# Designing a minibinder against a PhiE125 gp8 family phage protein

Target, a PhiE125 gp8 family phage protein from Kiloniella, or possibly one domain of it: MSLTITTPAADKPVSLAEAKRQLSMEDTADADALITSHIAAATAHAETILGRALVTRTYTATLDCWLDCIWLQMPPLGVVNSVKYDDVDGVEQTLAASVYEVGERFGQAFVKLAPNQSWPDLDSTKSLDRIRIEYTAGYGDSSKVPDDIKHAILLLITYYFDEVDSSILTTAENMLSPYRVWELA

Starting binder, 69 residues: QDIEALFEKMMQRMREFIDRYKNDLDSEDDKEEAMFFLMNKFEQFLERKGLPFDEDAYRLFKRFLKKLL

A model of the two together, with the target as the first chain:
């Protein structure tokens, strides 16, 4: 399974103004470009630790074959926009929404076969990239991102900006820990 | 590669799962749902590693999960 961003997030979880308040830089623009780059780096750092989309974006998950249960990465799930596949003639089809169900367990979303349905046959002339699931994921706009996560991002920005003491990094990572998506390995 | 270290990591991750979701594992139905979730994660993990998911591996892992749950 591979994952690509189809439509990027419109914004970052924390604003330049919020970061400047954290750093006590409200009265100058001299470091605005640097702080903006730290917002991007800290956001990516947090998303990597969490395995979550923060501000909502659109993903396409690409699979080779049908699975009994298809787990979607980067929770929380918004909506599944479409499930598409290459049929036996190599033609892309859109799977009717009545064929599958969307559910959530243990903080993770999945797509599975609906009762009394079957997965359609796939293009047998290839073995890769025969299925595409487009979905939205994230908490919403920046105001919907949990405050603990935003505070951890502000601490990461402080760490990058000052690089004074790795205890701030540890504190930020501990704040993120309750939100980490559980993975087997 | 180091299958023993990989197995120990998986065991640690599953103990963390049980501790994290213990309040959602009160009924036999909740435990069956957790079993389903964990078995699917194991299957996905094997697929990522290019390892076959055979009946013997399935039964061993399921039996282990029943002891944890």
């Amino acid at each position: 399974m591979s994952l690509t961003i189809t439509t990027p997030a419109a914004d970052k979880p924390v604003s330049l103004a919020e970061a400047k308040r954290q750093l006590s830089m409200e009265d100058t623009a001299d470091a605005d470009a640097l702080i903006t780059s730290h917002i991007a780096a800290a956001t990516a750092h947090a998303e990597t630790i969490l395995g979550r989309a923060l501000v909502t974006r659109t993903y396409t998950a690409t699979l080779d074959c049908w699975l009994d249960c298809i787990w979607l990465q980067m929770p929380p799930l918004g909506v599944v926009n479409s499930v598409k596949y290459d049929d036996v003639d190599g033609v892309e089809q859109t799977l009717a929404a009545s064929v599958y169900e969307v559910g959530e367990r243990f903080g993770q979303a999945f797509v599975k076969l609906a009762p009394n349905q079957s997965w359609p046959d796939l293009d047998s002339t290839k073995s890769l990239d025969r299925i595409r699931i487009e979905y939205t994921a994230g908490y919403g706009d920046s105001s919907k991102v949990p405050d603990d996560i935003k505070h951890a991002i502000l601490l990461l920005i402080t760490y990058y900006f000052d690089e004074v003491d790795s205890s701030i990094l540890t504190t930020a990572e501990n704040m993120l820990s309750p939100y980490r998506v559980w993975e087997l390995a | 590669q180091d299958i023993e270290a990989l197995f120990e990591k998986m065991m640690q991750r599953m103990r963390e799962f049980i501790d994290r979701y213990k309040n959602d594992l009160d009924s036999e139905d909740d435990k069956e749902e957790a079993m389903f979730f964990l078995m699917n994660k194991f299957e996905q993990f094997l697929e990522r590693k290019g390892l076959p998911f055979d009946e013997d591996a399935y039964r061993l892992f399921k039996r282990f999960l029943k002891k944890l749950l």

The site combines the target's aromatic Trp71 and Phe106, nearby Arg105 and Gln108, and its C-terminal tail, including Trp182, Glu183, Leu184 and Ala185. The binder meets this surface with its first two helices.

All structures and effects on binding here are computed predictions, not measurements. Each mutant is made by substitution in the running best, initially the starting binder, and is compared with it.

## 1. Phe17 to Val

Changing Phe17 to Val decreases predicted affinity sharply. In helix 1, Phe17 rests against target Phe106 and Trp182. Valine is probably too short to replace the ring, although the mutant cannot be placed reliably on the target. Phe17 stays.

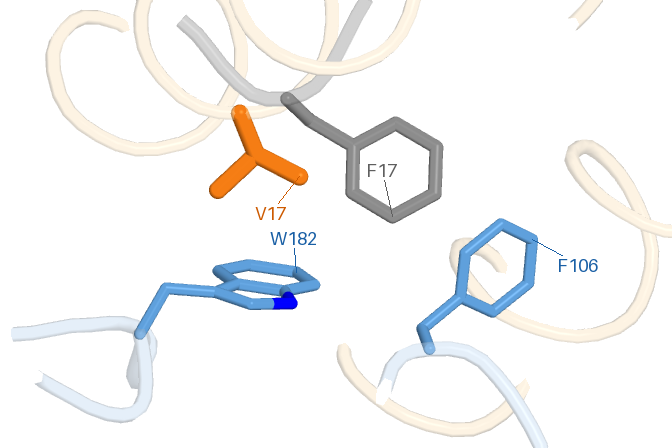
Phe17 to Val, with the old side chain gray, the new one orange, and target Phe106 and Trp182 blue. Throughout, dashed lines are the polar contacts of just the one model drawn; the text follows the consensus of the predictions, so the two can differ.

## 2. Ala34 to Asp

With Ala34 to Asp, predicted affinity decreases. This helix 2 position trades packing against target Phe106 for a salt bridge to Arg105. Binder Phe37 also shifts, leaving target Phe106, Gln108 and Trp182 for Cys69, Arg105 and Phe110. The salt bridge apparently fails to repay the disturbed packing, and Ala34 is kept.

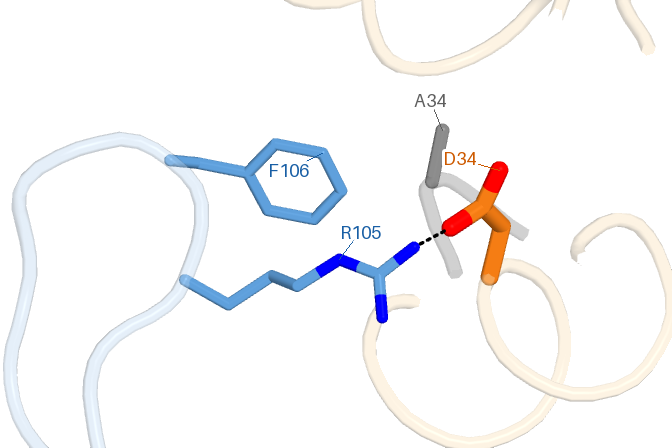
Ala34 to Asp, beside target Arg105 and Phe106.

## 3. Leu25 to Tyr

Leu25 to Tyr leaves predicted affinity about the same. Either side chain at this loop position only grazes target Phe106, so the ring seems to add little. Leu25 is retained.

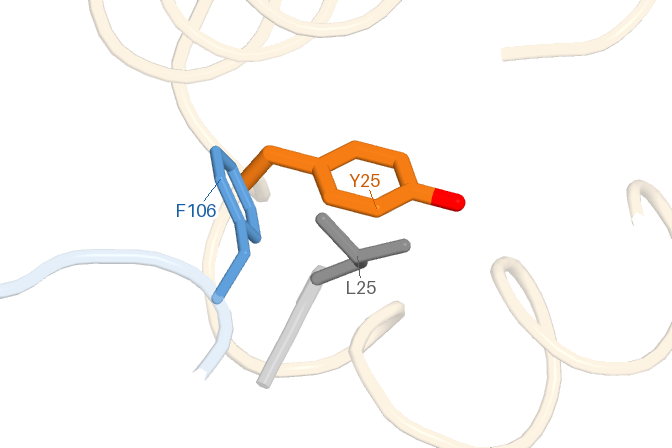
Leu25 to Tyr, beside target Phe106.

## 4. Positions 17, 20, 33 and 40

Combining Phe17 to Leu, Arg20 to Tyr, Glu33 to Asp and Asn40 to Arg decreases predicted affinity. In helix 1, Leu17 reaches target Trp182 but not Phe106, and Tyr20 loses arginine's hydrogen bond to the target Arg180 backbone. In helix 2, Asp33 keeps the salt bridge to target Arg105 and adds Lys112 as a partner, while Arg40 still lies against target Trp71. The helix 1 losses may outweigh the gains, but no substitution is isolated, and none is kept.

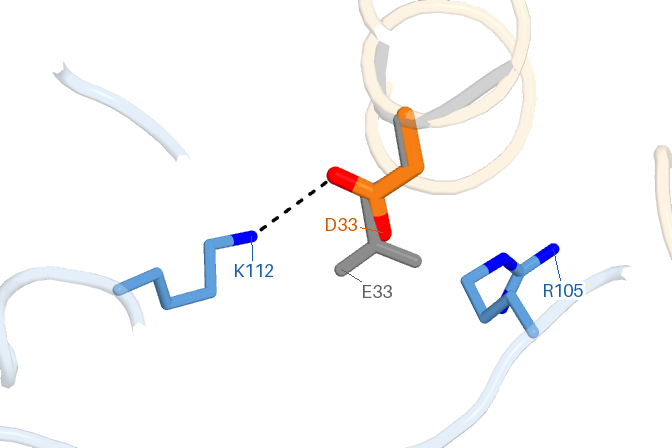
Glu33 to Asp with target Arg105 and Lys112, the old binder overlaid on the new pose.

## 5. Positions 14, 38, 41 and 42

Met14 to Glu, Leu38 to Tyr, Lys41 to Phe and Phe42 to Leu bring a large decrease in predicted affinity. The original residues together cover target Trp182 and Leu184, and Lys41 also bonds with target Gln108 and Glu183. No dependable complex emerges, but lost polar bonds and a charge in a hydrophobic patch are plausible costs. The mutant is discarded.

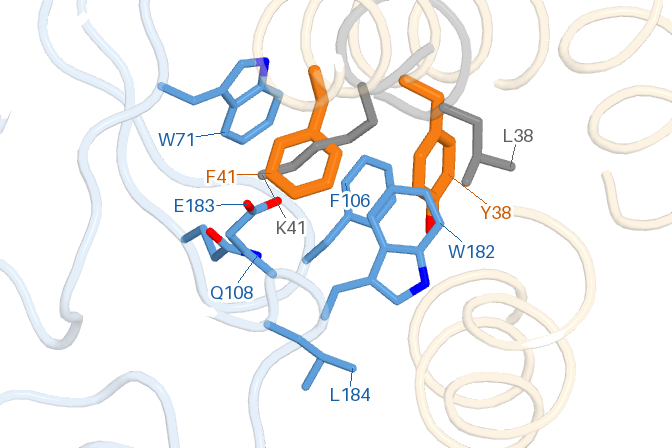
Lys41 to Phe and Leu38 to Tyr, with target residues including Gln108, Trp182 and Glu183.

## 6. Positions 13, 17, 36 and 45

For Arg13 to Leu, Phe17 to Met, Phe36 to Val and Phe45 to Tyr, predicted affinity decreases greatly. Arg13 lies along target Trp182 and Leu184 and hydrogen-bonds to the Glu183 backbone, which a leucine side chain cannot do. Phe45 also touches the target's tail, whereas Phe36 has no consistent partner. The mutant's placement is uncertain, so these changes cannot be weighed against losing the Phe17 ring. None is carried forward.

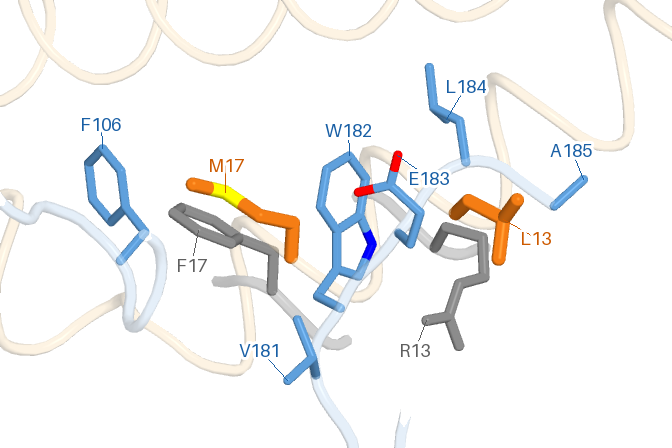
Arg13 to Leu and Phe17 to Met, with target Phe106 and Val181 through Ala185.

## 7. Positions 20, 25, 40 and 41

Arg20 to Asn, Leu25 to Val, Asn40 to Leu and Lys41 to Asn decrease predicted affinity steeply. Lys41 normally stretches across target Trp71 and Leu184 and pairs with Glu183. Short, neutral asparagine probably cannot do the same, though the other substitutions may contribute and the new contacts are unresolved. The running best stands.

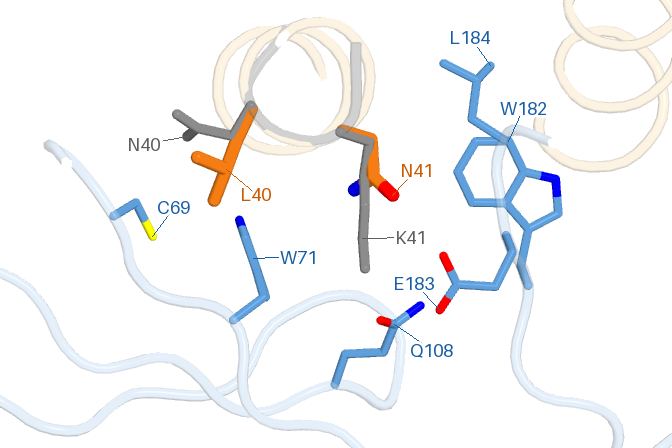
Lys41 to Asn and Asn40 to Leu, overlaid on the earlier pose near target Trp71, Gln108 and Glu183.

## 8. Positions 20, 34, 37 and 40

The mutant with Arg20 to Asp, Ala34 to Asp, Phe37 to Met and Asn40 to Arg shows a large decrease in predicted affinity. Phe37 sits among target Trp71, Phe106, Gln108 and Trp182. Removing its ring may compound the cost of Asp34, already unfavorable alone, but there is no trustworthy structure to check. The set is dropped.

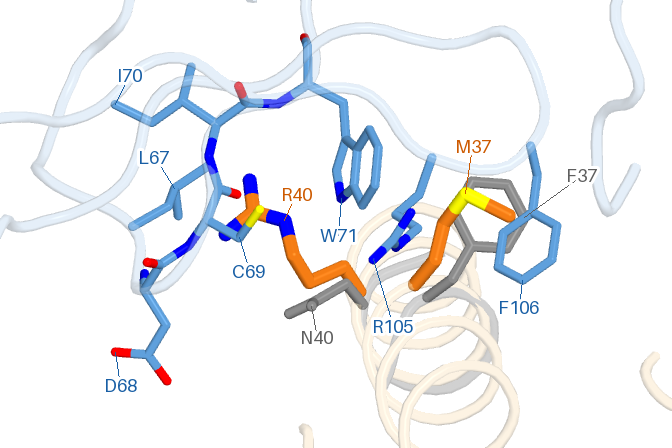
Phe37 to Met and Asn40 to Arg, overlaid on the earlier pose near target Trp71, Arg105 and Phe106.

## 9. Glu47 to Arg

After Glu47 to Arg, predicted affinity is essentially unchanged. The helix 2 glutamate only brushes target Cys65 and Leu67, and arginine finds no lasting partner. Charge seems to matter little this far out, and Glu47 stays.

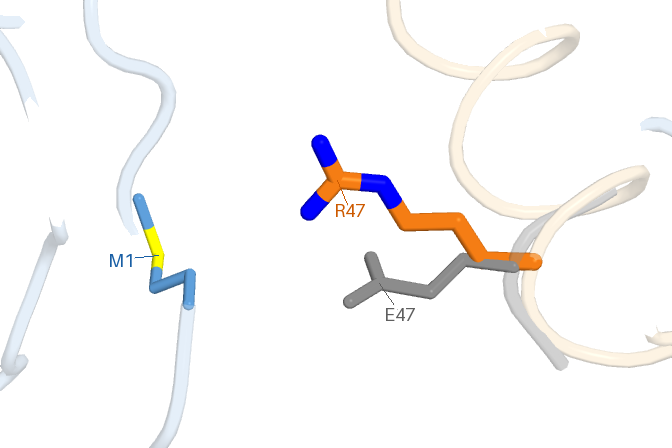
Glu47 to Arg with target Met1, the old binder overlaid on the new pose.

## 10. Phe36 to Ile

Phe36 to Ile makes little difference to predicted affinity. Neither side chain consistently engages the target from this helix 2 position, which probably explains the tolerance. Phe36 remains.

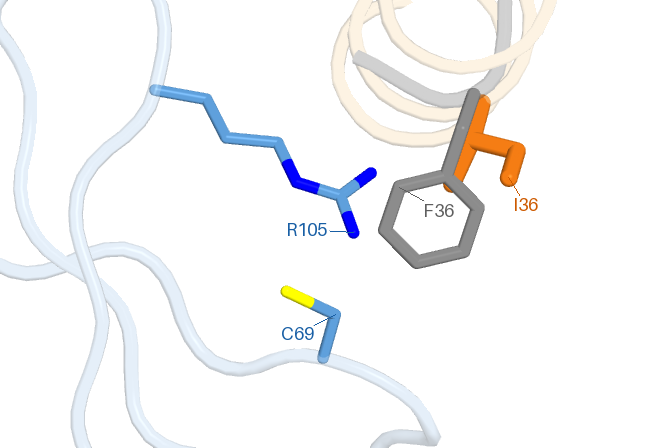
Phe36 to Ile, with target Cys69 and Arg105.

## 11. Positions 13, 37, 41 and 42

Together, Arg13 to Ile, Phe37 to Trp, Lys41 to Glu and Phe42 to Met decrease predicted affinity sharply. The original residues all contact the target's tail. Glu41 could repel target Glu183, Ile13 lacks arginine's side-chain hydrogen bonding, and Trp37 may crowd its neighbors. Without a reliable bound arrangement, these remain possibilities. The mutant is set aside.

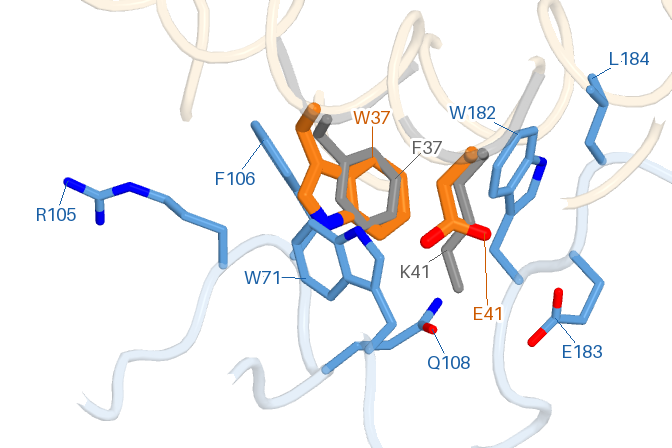
Phe37 to Trp and Lys41 to Glu, overlaid on the earlier pose near target Trp71, Phe106, Trp182 and Glu183.

## 12. Positions 17, 33, 45 and 48

With Phe17 to Thr, Glu33 to Asp, Phe45 to Leu and Arg48 to Lys, predicted affinity decreases. The mutant gives up rings that meet target Phe106 and the tail, along with the arginine that hydrogen-bonds to the target Ala185 backbone. Its own contacts are uncertain. Thr17 is a reasonable suspect given the valine result, but is not tested alone. Nothing is adopted.

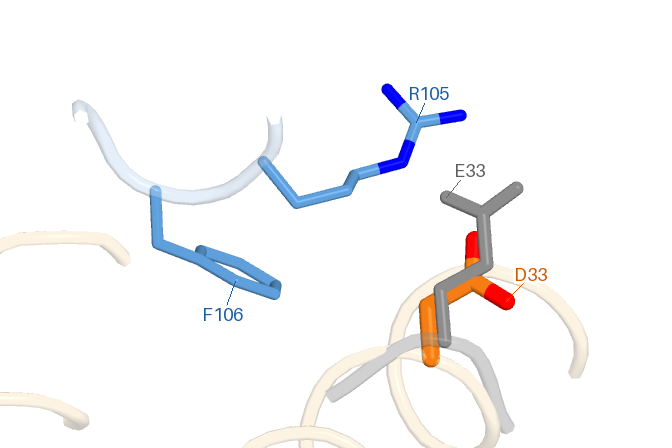
Glu33 to Asp, overlaid on the earlier pose beside target Arg105 and Phe106.

## 13. Phe42 to His

Changing Phe42 to His holds predicted affinity roughly level. Histidine preserves the packing against target Leu184, suggesting that a smaller, more polar ring suffices. Elsewhere in helix 2, Phe45 loses target Leu184, while binder Glu43 and Gln44 gain contacts. The running best keeps Phe42.

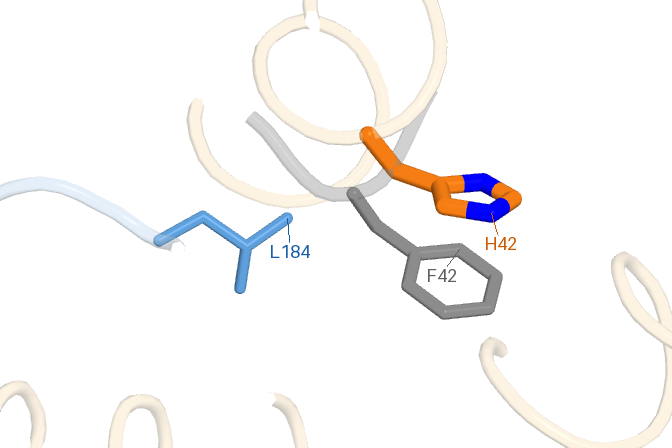
Phe42 to His, beside target Leu184.

## 14. Phe17 to Met

Phe17 to Met on its own decreases predicted affinity. Methionine still touches target Phe106 and Trp182, so the contacts alone do not explain the result. A flat ring probably fits these aromatic partners better, consistent with the decreases in mutants carrying valine, leucine or threonine here. Phe17 is kept.

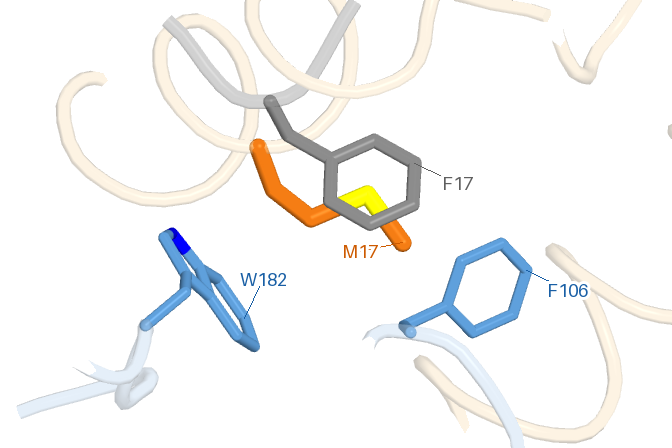
Phe17 to Met, with target Phe106 and Trp182.

## 15. Glu33 to Ile

Glu33 to Ile increases predicted affinity greatly. Glutamate lies against target Arg105 and forms a salt bridge with it. Isoleucine gives up the bridge, keeps the packing, and also reaches target Trp71 and Phe110. Covering these rings is probably worth more than an ion pair that must compete with water.

Elsewhere, binder Phe36 now meets target Asp68, and binder Lys41 hydrogen-bonds to the target Trp182 backbone. Binder Arg13 loses its backbone bond to that tryptophan but escapes the like charge of target Arg180, while binder Arg20 loses its hydrogen bond. This mutant becomes the running best.

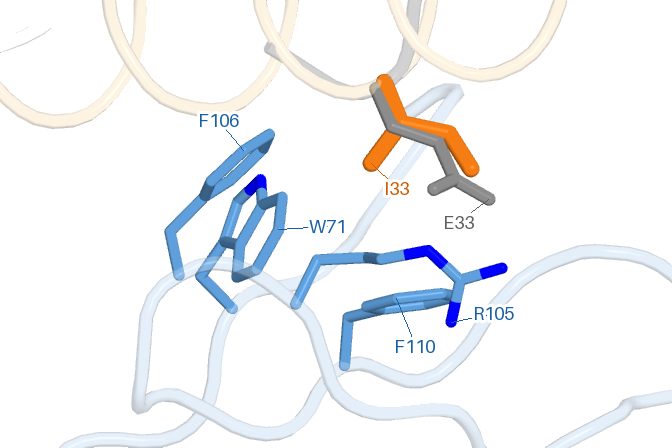
Glu33 to Ile with target Trp71, Arg105, Phe106 and Phe110, the old binder overlaid on the new pose.

## 16. Phe37 to Leu

When Phe37 to Leu is added, predicted affinity decreases. Leucine retains target Trp71, Phe106 and Gln108 but misses Trp182, and binder Lys41 loses its bond to that residue's backbone. Binder Arg13 regains its backbone bond and Ile33 reaches target Phe106, apparently without compensating. The ring seems better able to span the site, and Phe37 stays.

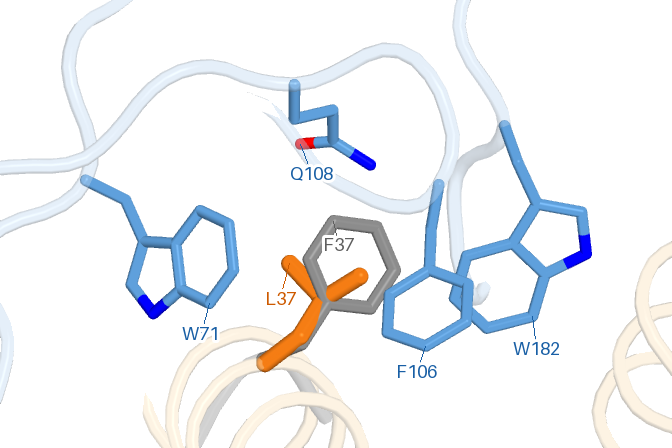
Phe37 to Leu, with target Trp71, Phe106, Gln108 and Trp182.

## 17. Positions 25, 30, 42 and 45

Leu25 to Ile, Asp30 to Glu, Phe42 to Leu and Phe45 to Ala together increase predicted affinity. Like their predecessors in the running best, Ile25 rests on target Phe106, Glu30 in helix 2 pairs with target Arg105, and Leu42 meets target Leu184. Ala45 only skims the tail, where Phe45 pressed against target Ala185. Binder Met10 now reaches that alanine, and binder Arg13 hydrogen-bonds to the target Leu184 backbone. Smaller side chains may let the tail settle against helix 1, but no single substitution can be credited. All are carried forward.

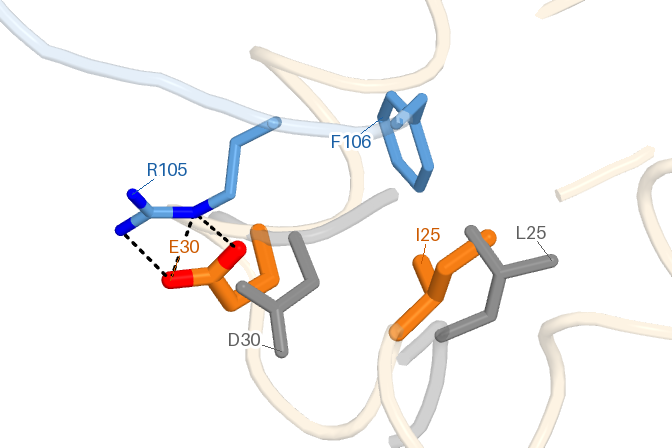
Asp30 to Glu and Leu25 to Ile, with target Arg105 and Phe106.

## The best design

The overall best combines Glu33 to Ile with Leu25 to Ile, Asp30 to Glu, Phe42 to Leu and Phe45 to Ala. Its predicted affinity is far above the starting binder's, and its interface is modelled with confidence.

Final sequence: QDIEALFEKMMQRMREFIDRYKNDIDSEDEKEIAMFFLMNKLEQALERKGLPFDEDAYRLFKRFLKKLL

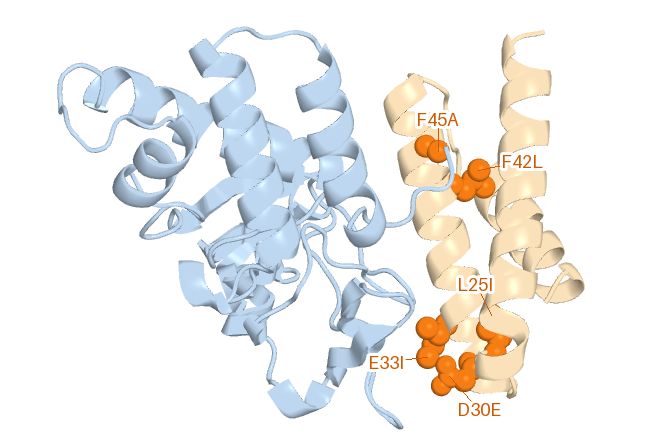
The final complex, with the target pale blue, the binder pale orange, and side chains that differ from the start as orange spheres.

## What this target wants from a binder

The predictions favor a hydrophobic center: phenylalanine at binder positions 17 and 37 against target Phe106 and Trp182, isoleucine at 33 against target Trp71, Arg105 and Phe110, and alanine rather than aspartate at 34. Binder Met10, Met14, Leu38 and Leu42 supply nonpolar packing for the target's tail.

Around that center, the favored design uses long, charged side chains. Binder Arg13, Lys41 and Arg48 hydrogen-bond to the tail's backbone, with Lys41 and Arg48 also pairing with target Glu183, while binder Glu30 pairs with target Arg105. These positions change only in combinations, so their individual importance is less certain. Binder positions 25, 36, 42 and 47 tolerate the single substitutions tried, and 45 needs no ring in the final context.

The predictions argue against removing the rings at 17 or 37 and, more tentatively, against replacing Arg13 or Lys41. They also disfavor a salt bridge to target Arg105 where it comes at the expense of packing on the target's aromatic residues.